The target is a PepSY domain-containing protein from Xanthomonadaceae.

Target sequence: MQGVPALEIDGARVAARIGLELPVFRRLMDQGRIAVLCERGTGEDEGTWRATFYYGRQRARFLVDRRGRVVDID

Starting minibinder sequence: QGAVMKGNRVIINPELQSLDRPSEETSDERIERLVREALAIPDPRVRRNSLRAILFEAENEKQRELVRAALAQ

The predicted pose of the binder on its target:
């Protein structure tokens, strides 16, 4: 197996950060109405990821470490 | 798109949509690089979604116009 493992983030956690009920967030995700930026860490941050979710005027940003632990950041 | 729901979890496949995050660059350089990298994404739904995300990251109207021009491609 050669790919990078998928990142997993609790959807309830994302929904809460952008002010949505989980069922609403799920529907918007399925419709492609949540914009998502996934950034690969480089240099000192290699092996980590930053995922940002946008909807309306809200933003939720998360750091995913090398072990897959998710930390809320701004 | 590259981020999907599986049950209550968000699943992101980095091979389909990840963009580099270098430690040093100006705000303009960052937006230009993000747009360039997003335009190289083969899947048009993922490409468009990523460009919309970059639009949120833009800090001024010139940067937003750059992203909008990319979205129109």
């Amino acid at each position: 197996m050669q790919g990078v493992p998928a990142l997993e983030i609790d959807g309830a956690r994302v929904a809460a950060r952008i002010g949505l009920e989980l069922p609403v967030f799920r529907r918007l995700m399925d419709q492609g109405r949540i914009a998502v930026l996934c950034e690969r860490g480089t240099g000192e941050d290699e092996g980590t990821w930053r995922a940002t979710f946008y909807y309306g005027r809200q933003r939720a940003r998360f750091l995913v470490d090398r072990r897959g632990r998710v930390v809320d950041i701004d | 798109q590259g981020a999907v729901m599986k049950g209550n979890r968000v699943i992101i496949n980095p091979e389909l949509q990840s963009l580099d995050r270098p430690s040093e660059e100006t705000s303009d350089e960052r937006i230009e690089r993000l747009v360039r990298e997003a335009l190289a994404i083969p899947d048009p739904r993922v490409r468009r979604n990523s460009l919309r995300a970059i639009l949120f990251e833009a800090e001024n109207e010139k940067q937003r116009e750059l992203v909008r021009a990319a979205l129109a491609q």

All complexes described here are modelled, so structures and binding outcomes alike are predictions rather than measurements.

The predicted outcome of V10H+A53F is a large loss of binding. In the starting binder, V10 on strand 2 lies against target F25 and F53, while A53 on helix 2 sits among target A35, V36, L37 and Y54. The mutant cannot be placed reliably on the target. A polar histidine among aromatic rings or a bulky ring in alanine's space could each be responsible.

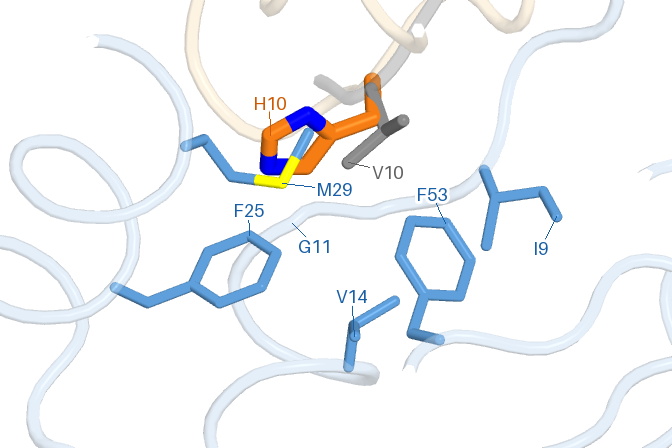
V10H near target F25, M29 and F53, with the old side chain gray, the new one orange and target residues blue. Each close-up shows one of several predicted models, with close polar atoms joined by dashes; the text goes by what most predictions agree on, which may be fewer bonds.

Against the target, the L19F+E57L form is predicted to perform worse than the starting design. On binder strand 3, F19 keeps leucine's contact with target L37 and its backbone pairing with C38 and R40. On helix 2, however, L57 gives up glutamate's hydrogen bond to target Y54 and salt bridge to R61. This suggests a cost at position 57, although the two changes are not separated.

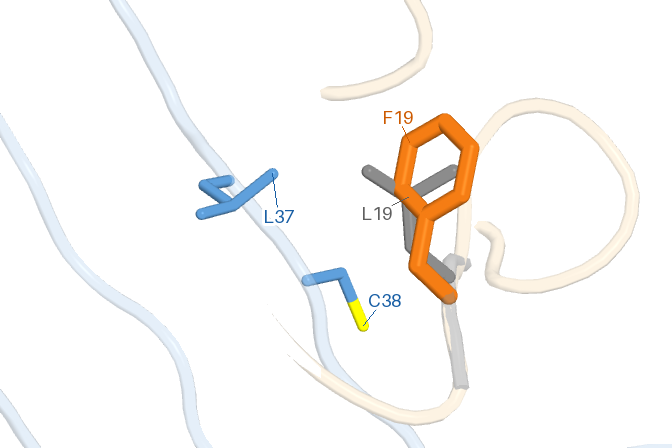
L19F beside target L37 and C38.

The mutant R9K is classed as neutral for predicted affinity. Binder R9, on strand 2, forms a salt bridge with target E8, whereas lysine only grazes E8, I9 and G11. The bridge therefore seems dispensable, and the starting design is retained.

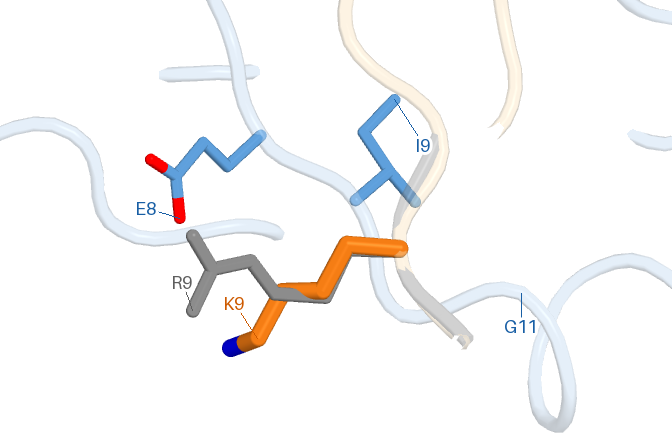
R9K beside target E8, I9 and G11.

Q1R+A53M brings a loss of computed binding. Originally, the binder's N-terminal Q1 hydrogen-bonds to the backbone of target M29, and A53 faces target A35 to L37 and Y54. No dependable complex emerges for the mutant. As with A53F, crowding is plausible, but neither enlargement is tested alone.

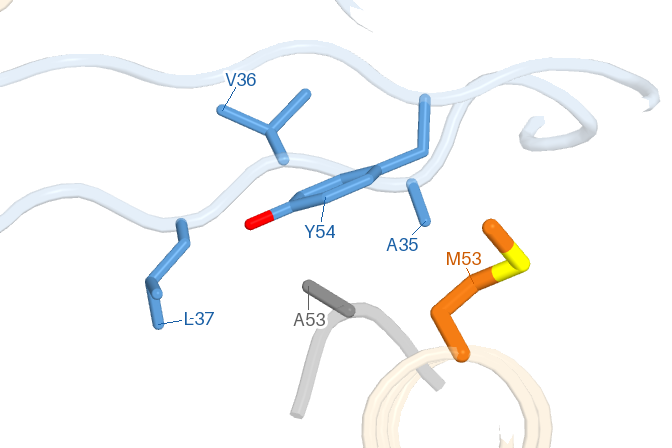
A53M, laid onto the earlier design's pose, among target A35, V36, L37 and Y54.

The R9K+I11V form is expected to perform on a par with the starting design, and is not kept. This time lysine does bridge to target E8, while valine, shorter than the strand 2 isoleucine that rested against E8, only skims target A6 to E8. Both positions appear to tolerate conservative changes.

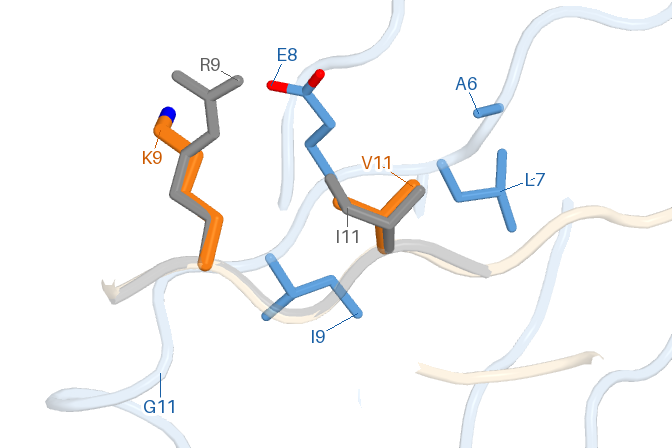
R9K+I11V along target A6, L7, E8 and I9.

The mutant P14L is predicted to enhance affinity and becomes the best design so far. In the binder loop after strand 2, proline touches target V4, L7 and W49. Leucine contacts P5, A6, L7 and W49 and adds a backbone hydrogen bond with P5, plausibly because it has the amide hydrogen that proline lacks. Nearby, binder Q17 trades its contact with target C38 for a hydrogen bond to the V36 backbone. These gains apparently outweigh the hydrogen bonds lost by binder Q1 and E15.

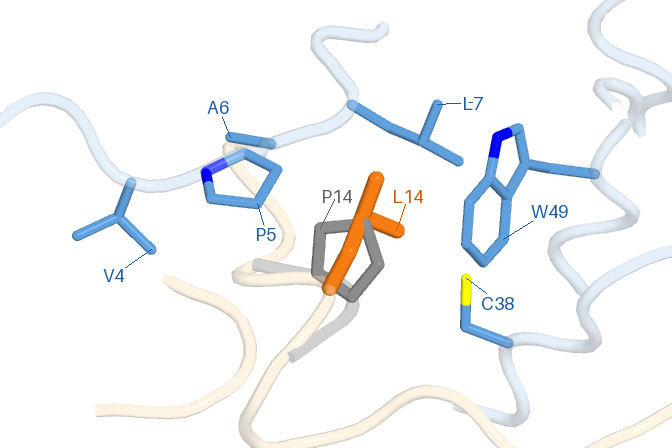
P14L among target V4, P5, A6, L7 and W49.

The outcome of V10I+L14P is weaker modelled binding than that of the P14L design. Binder I10 retains backbone pairing with target I9 and contact with F25 and F53, exchanging M29 for G11 and V14. With proline restored, the hydrogen bonds to target P5 and V36 disappear. The reversion could explain the loss, leaving isoleucine's own effect uncertain.

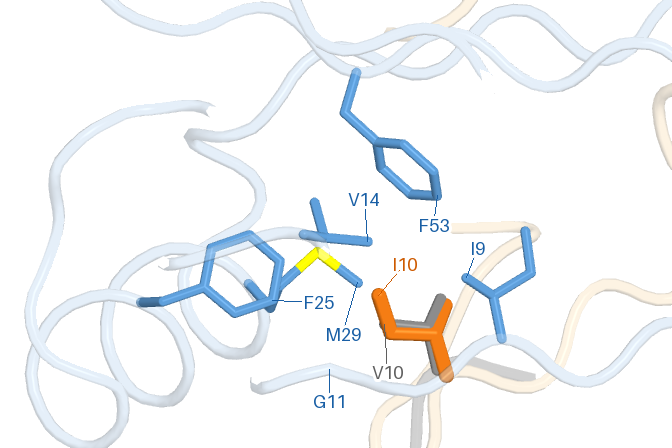
V10I among target I9, V14, F25, M29 and F53.

The Q17L form is predicted to perform far worse than the best design so far. In this binder loop, leucine still touches target V36 but cannot reproduce glutamine's hydrogen bond to its backbone. Binder E57 also loses contact with target L37. Hydrophobic contact seems a poor substitute here, perhaps because it leaves a backbone polar group without a partner.

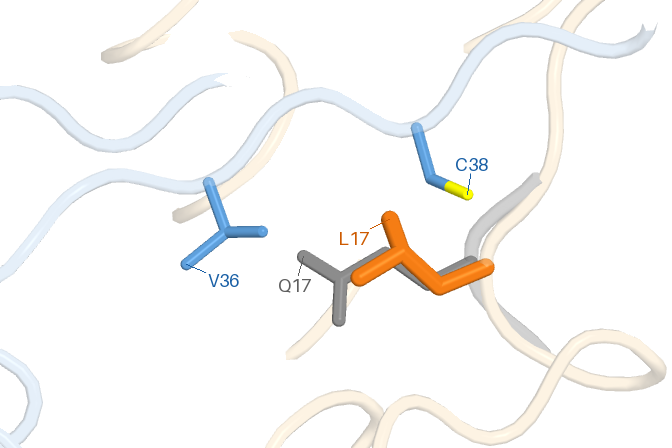
Q17L beside target V36 and C38.

The mutant R21Y+R52E is classed as strongly reducing predicted affinity. Binder R21, on strand 3, pairs with the backbone of target R40 and forms a salt bridge with D45, while binder R52, on helix 2, hydrogen-bonds to the target's G32 backbone. The mutant has no trustworthy bound arrangement. Tyrosine lacks the charge for the bridge and glutamate cannot donate the hydrogen bond, so either change may contribute.

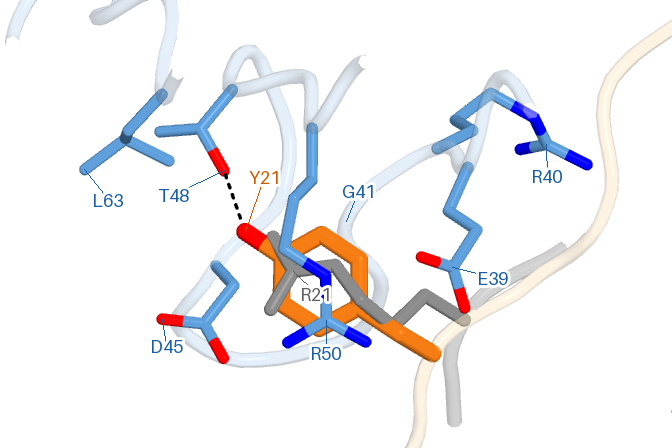
R21Y near target E39, R40, D45 and R50.

R30Q+E57R produces a large loss of computed binding. On binder helix 1, R30 bridges to target E39, whereas glutamine makes no lasting contact. Binder R57 takes over E39 and hydrogen-bonds to target T52 and Y54, but forfeits glutamate's bridges to R59 and R61 and brings positive charge near R50 and R61. Repulsion in this basic patch may add to the cost of the lost bridges.

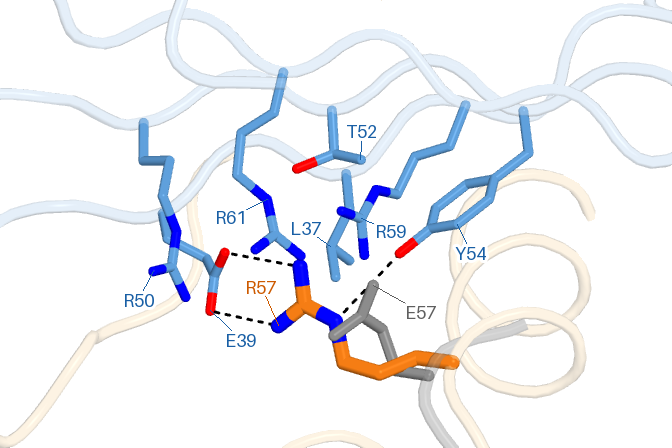
E57R among target E39, R50, Y54, R59 and R61.

The R9L form is modelled as performing on a par with the best design so far, and is not adopted. Leucine lies against target E8 in place of the salt bridge, again suggesting that binder position 9 needs no charge.

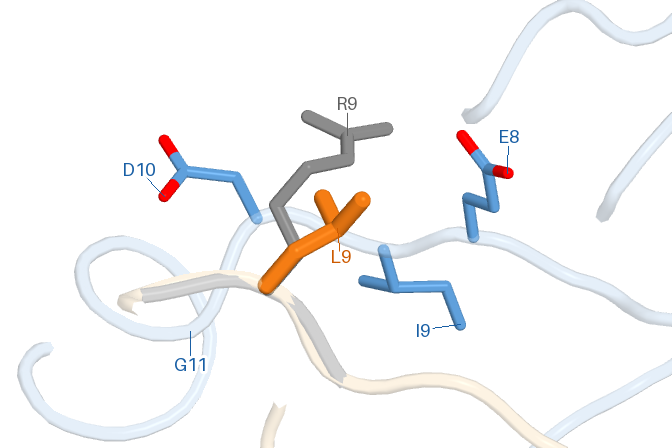
R9L beside target E8, I9, D10 and G11.

The mutant I12R is predicted to reduce affinity sharply. On binder strand 2, arginine preserves isoleucine's backbone pairing with target L7 and contact with C38, and also leans against L7. However, binder A3 loses contact with target V36, as does the hydrogen bond from binder Q17. A long, charged side chain probably fits this nonpolar surface poorly and disturbs its neighbours.

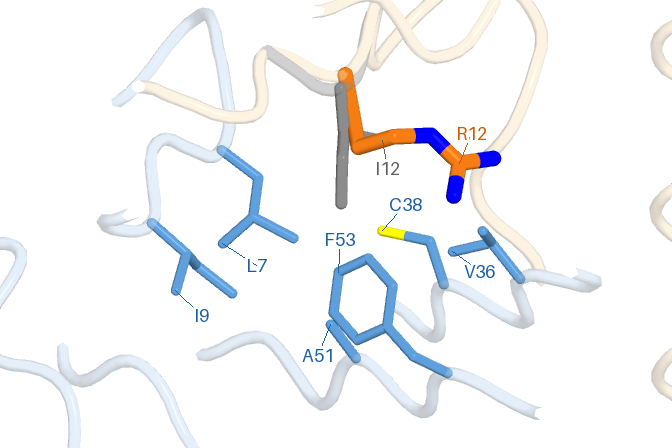
I12R among target L7, I9, V36, C38 and F53.

The expected outcome of R9Y+Q17F is a large loss of binding. Binder Y9 replaces the salt bridge with contacts along target E8 to D10, and F17 touches target V36 and C38 without glutamine's hydrogen bond. Given the tolerance of position 9 and the result for Q17L, position 17 is the likelier cause, though this mutant does not isolate it.

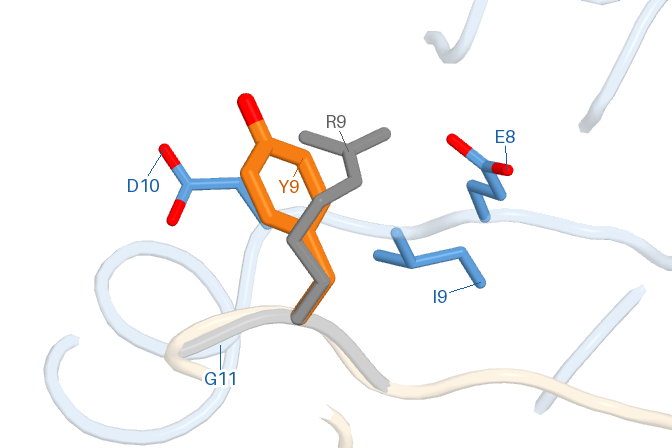
R9Y along target E8, I9, D10 and G11.

Against the target, the E57S form is predicted to perform far worse than the best design so far. Binder E57 contacts target L37, hydrogen-bonds to Y54 and bridges to R59 and R61, whereas serine scarcely reaches Y54. This single change suggests that glutamate's length and negative charge matter, consistent with the earlier mutants containing leucine or arginine here.

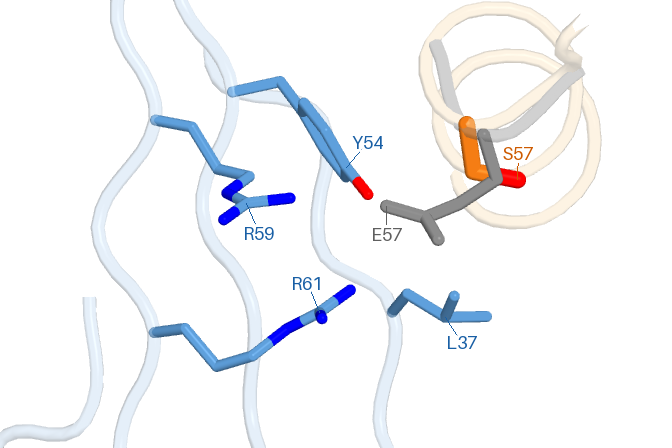
E57S near target L37, Y54, R59 and R61.

The mutant S18A+F56Y is classed as enhancing predicted affinity, and both changes are carried forward with P14L. In the binder loop before strand 3, alanine keeps contact with target W49 but loses serine's contact with C38 and hydrogen bond to R40. On helix 2, tyrosine stays against target Y54 and adds a hydrogen bond to the backbone of target G56. Its hydroxyl offers a plausible explanation, but neither change is tested alone.

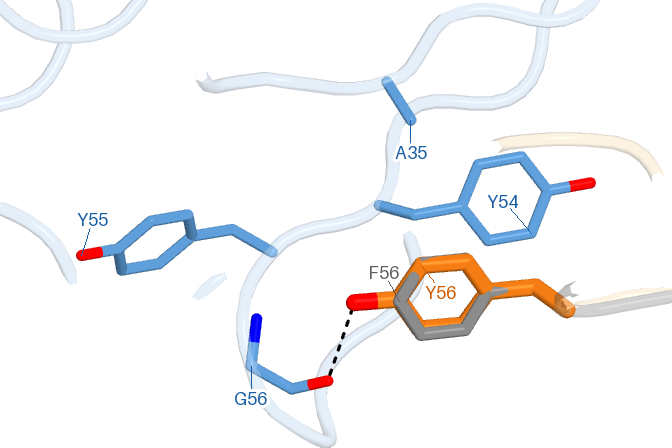
F56Y beside target A35, Y54, Y55 and G56.

S23R+S50T yields a further gain in modelled binding, and both changes are kept. Binder S23, in the loop after strand 3, only brushes target T42, whereas arginine forms salt bridges with E44 and D45. On helix 2, threonine remains, like serine, at the margin of target V36. Binder A18 also gains contact with target C38, while binder R21 loses its backbone hydrogen bond to T42. Charge pairing with the acidic loop may explain the gain, although a contribution from threonine cannot be excluded.

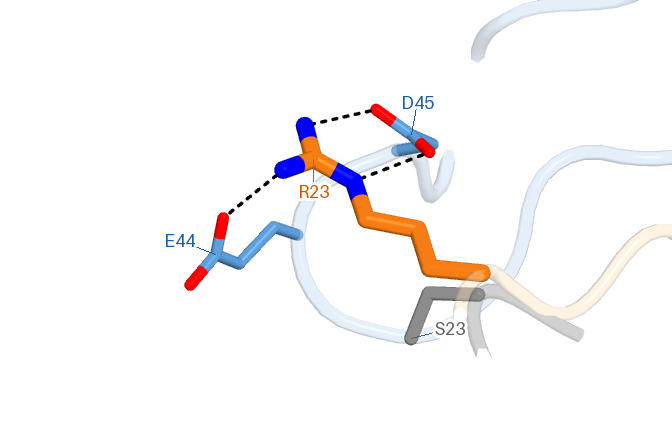
S23R beside target E44 and D45.

The best design overall carries P14L+S18A+S23R+S50T+F56Y and is predicted to bind far better than the starting design.

Final sequence: QGAVMKGNRVIINLELQALDRPREETSDERIERLVREALAIPDPRVRRNTLRAILYEAENEKQRELVRAALAQ

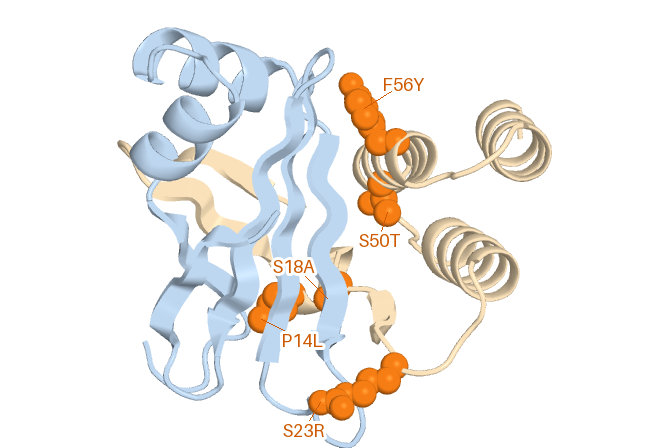
The final complex, with the target pale blue, the binder pale orange and side chains that differ from the start as orange spheres.

The predictions favor a binder that pairs its backbone with both target segments, P5 to G11 through binder positions 8, 10, 12 and 14, and C38 to R40 through positions 19 and 21. Nonpolar side chains at binder positions 5, 10, 12 and 14 cover the adjoining hydrophobic surface, with leucine preferred to proline at 14. Single changes support glutamine at 17, for the target's V36 backbone, and glutamate at 57, for target Y54, R59 and R61. Paired changes suggest, less firmly, a small residue at binder position 53, tyrosine at 56, and arginines at 21, 23 and 30 facing target E39, E44 and D45. Binder position 9 is permissive. The changes to avoid are a positive charge at 12, a hydrophobic residue at 17, removal of the acid at 57 and, more tentatively, polarity at 10 or bulk at 53.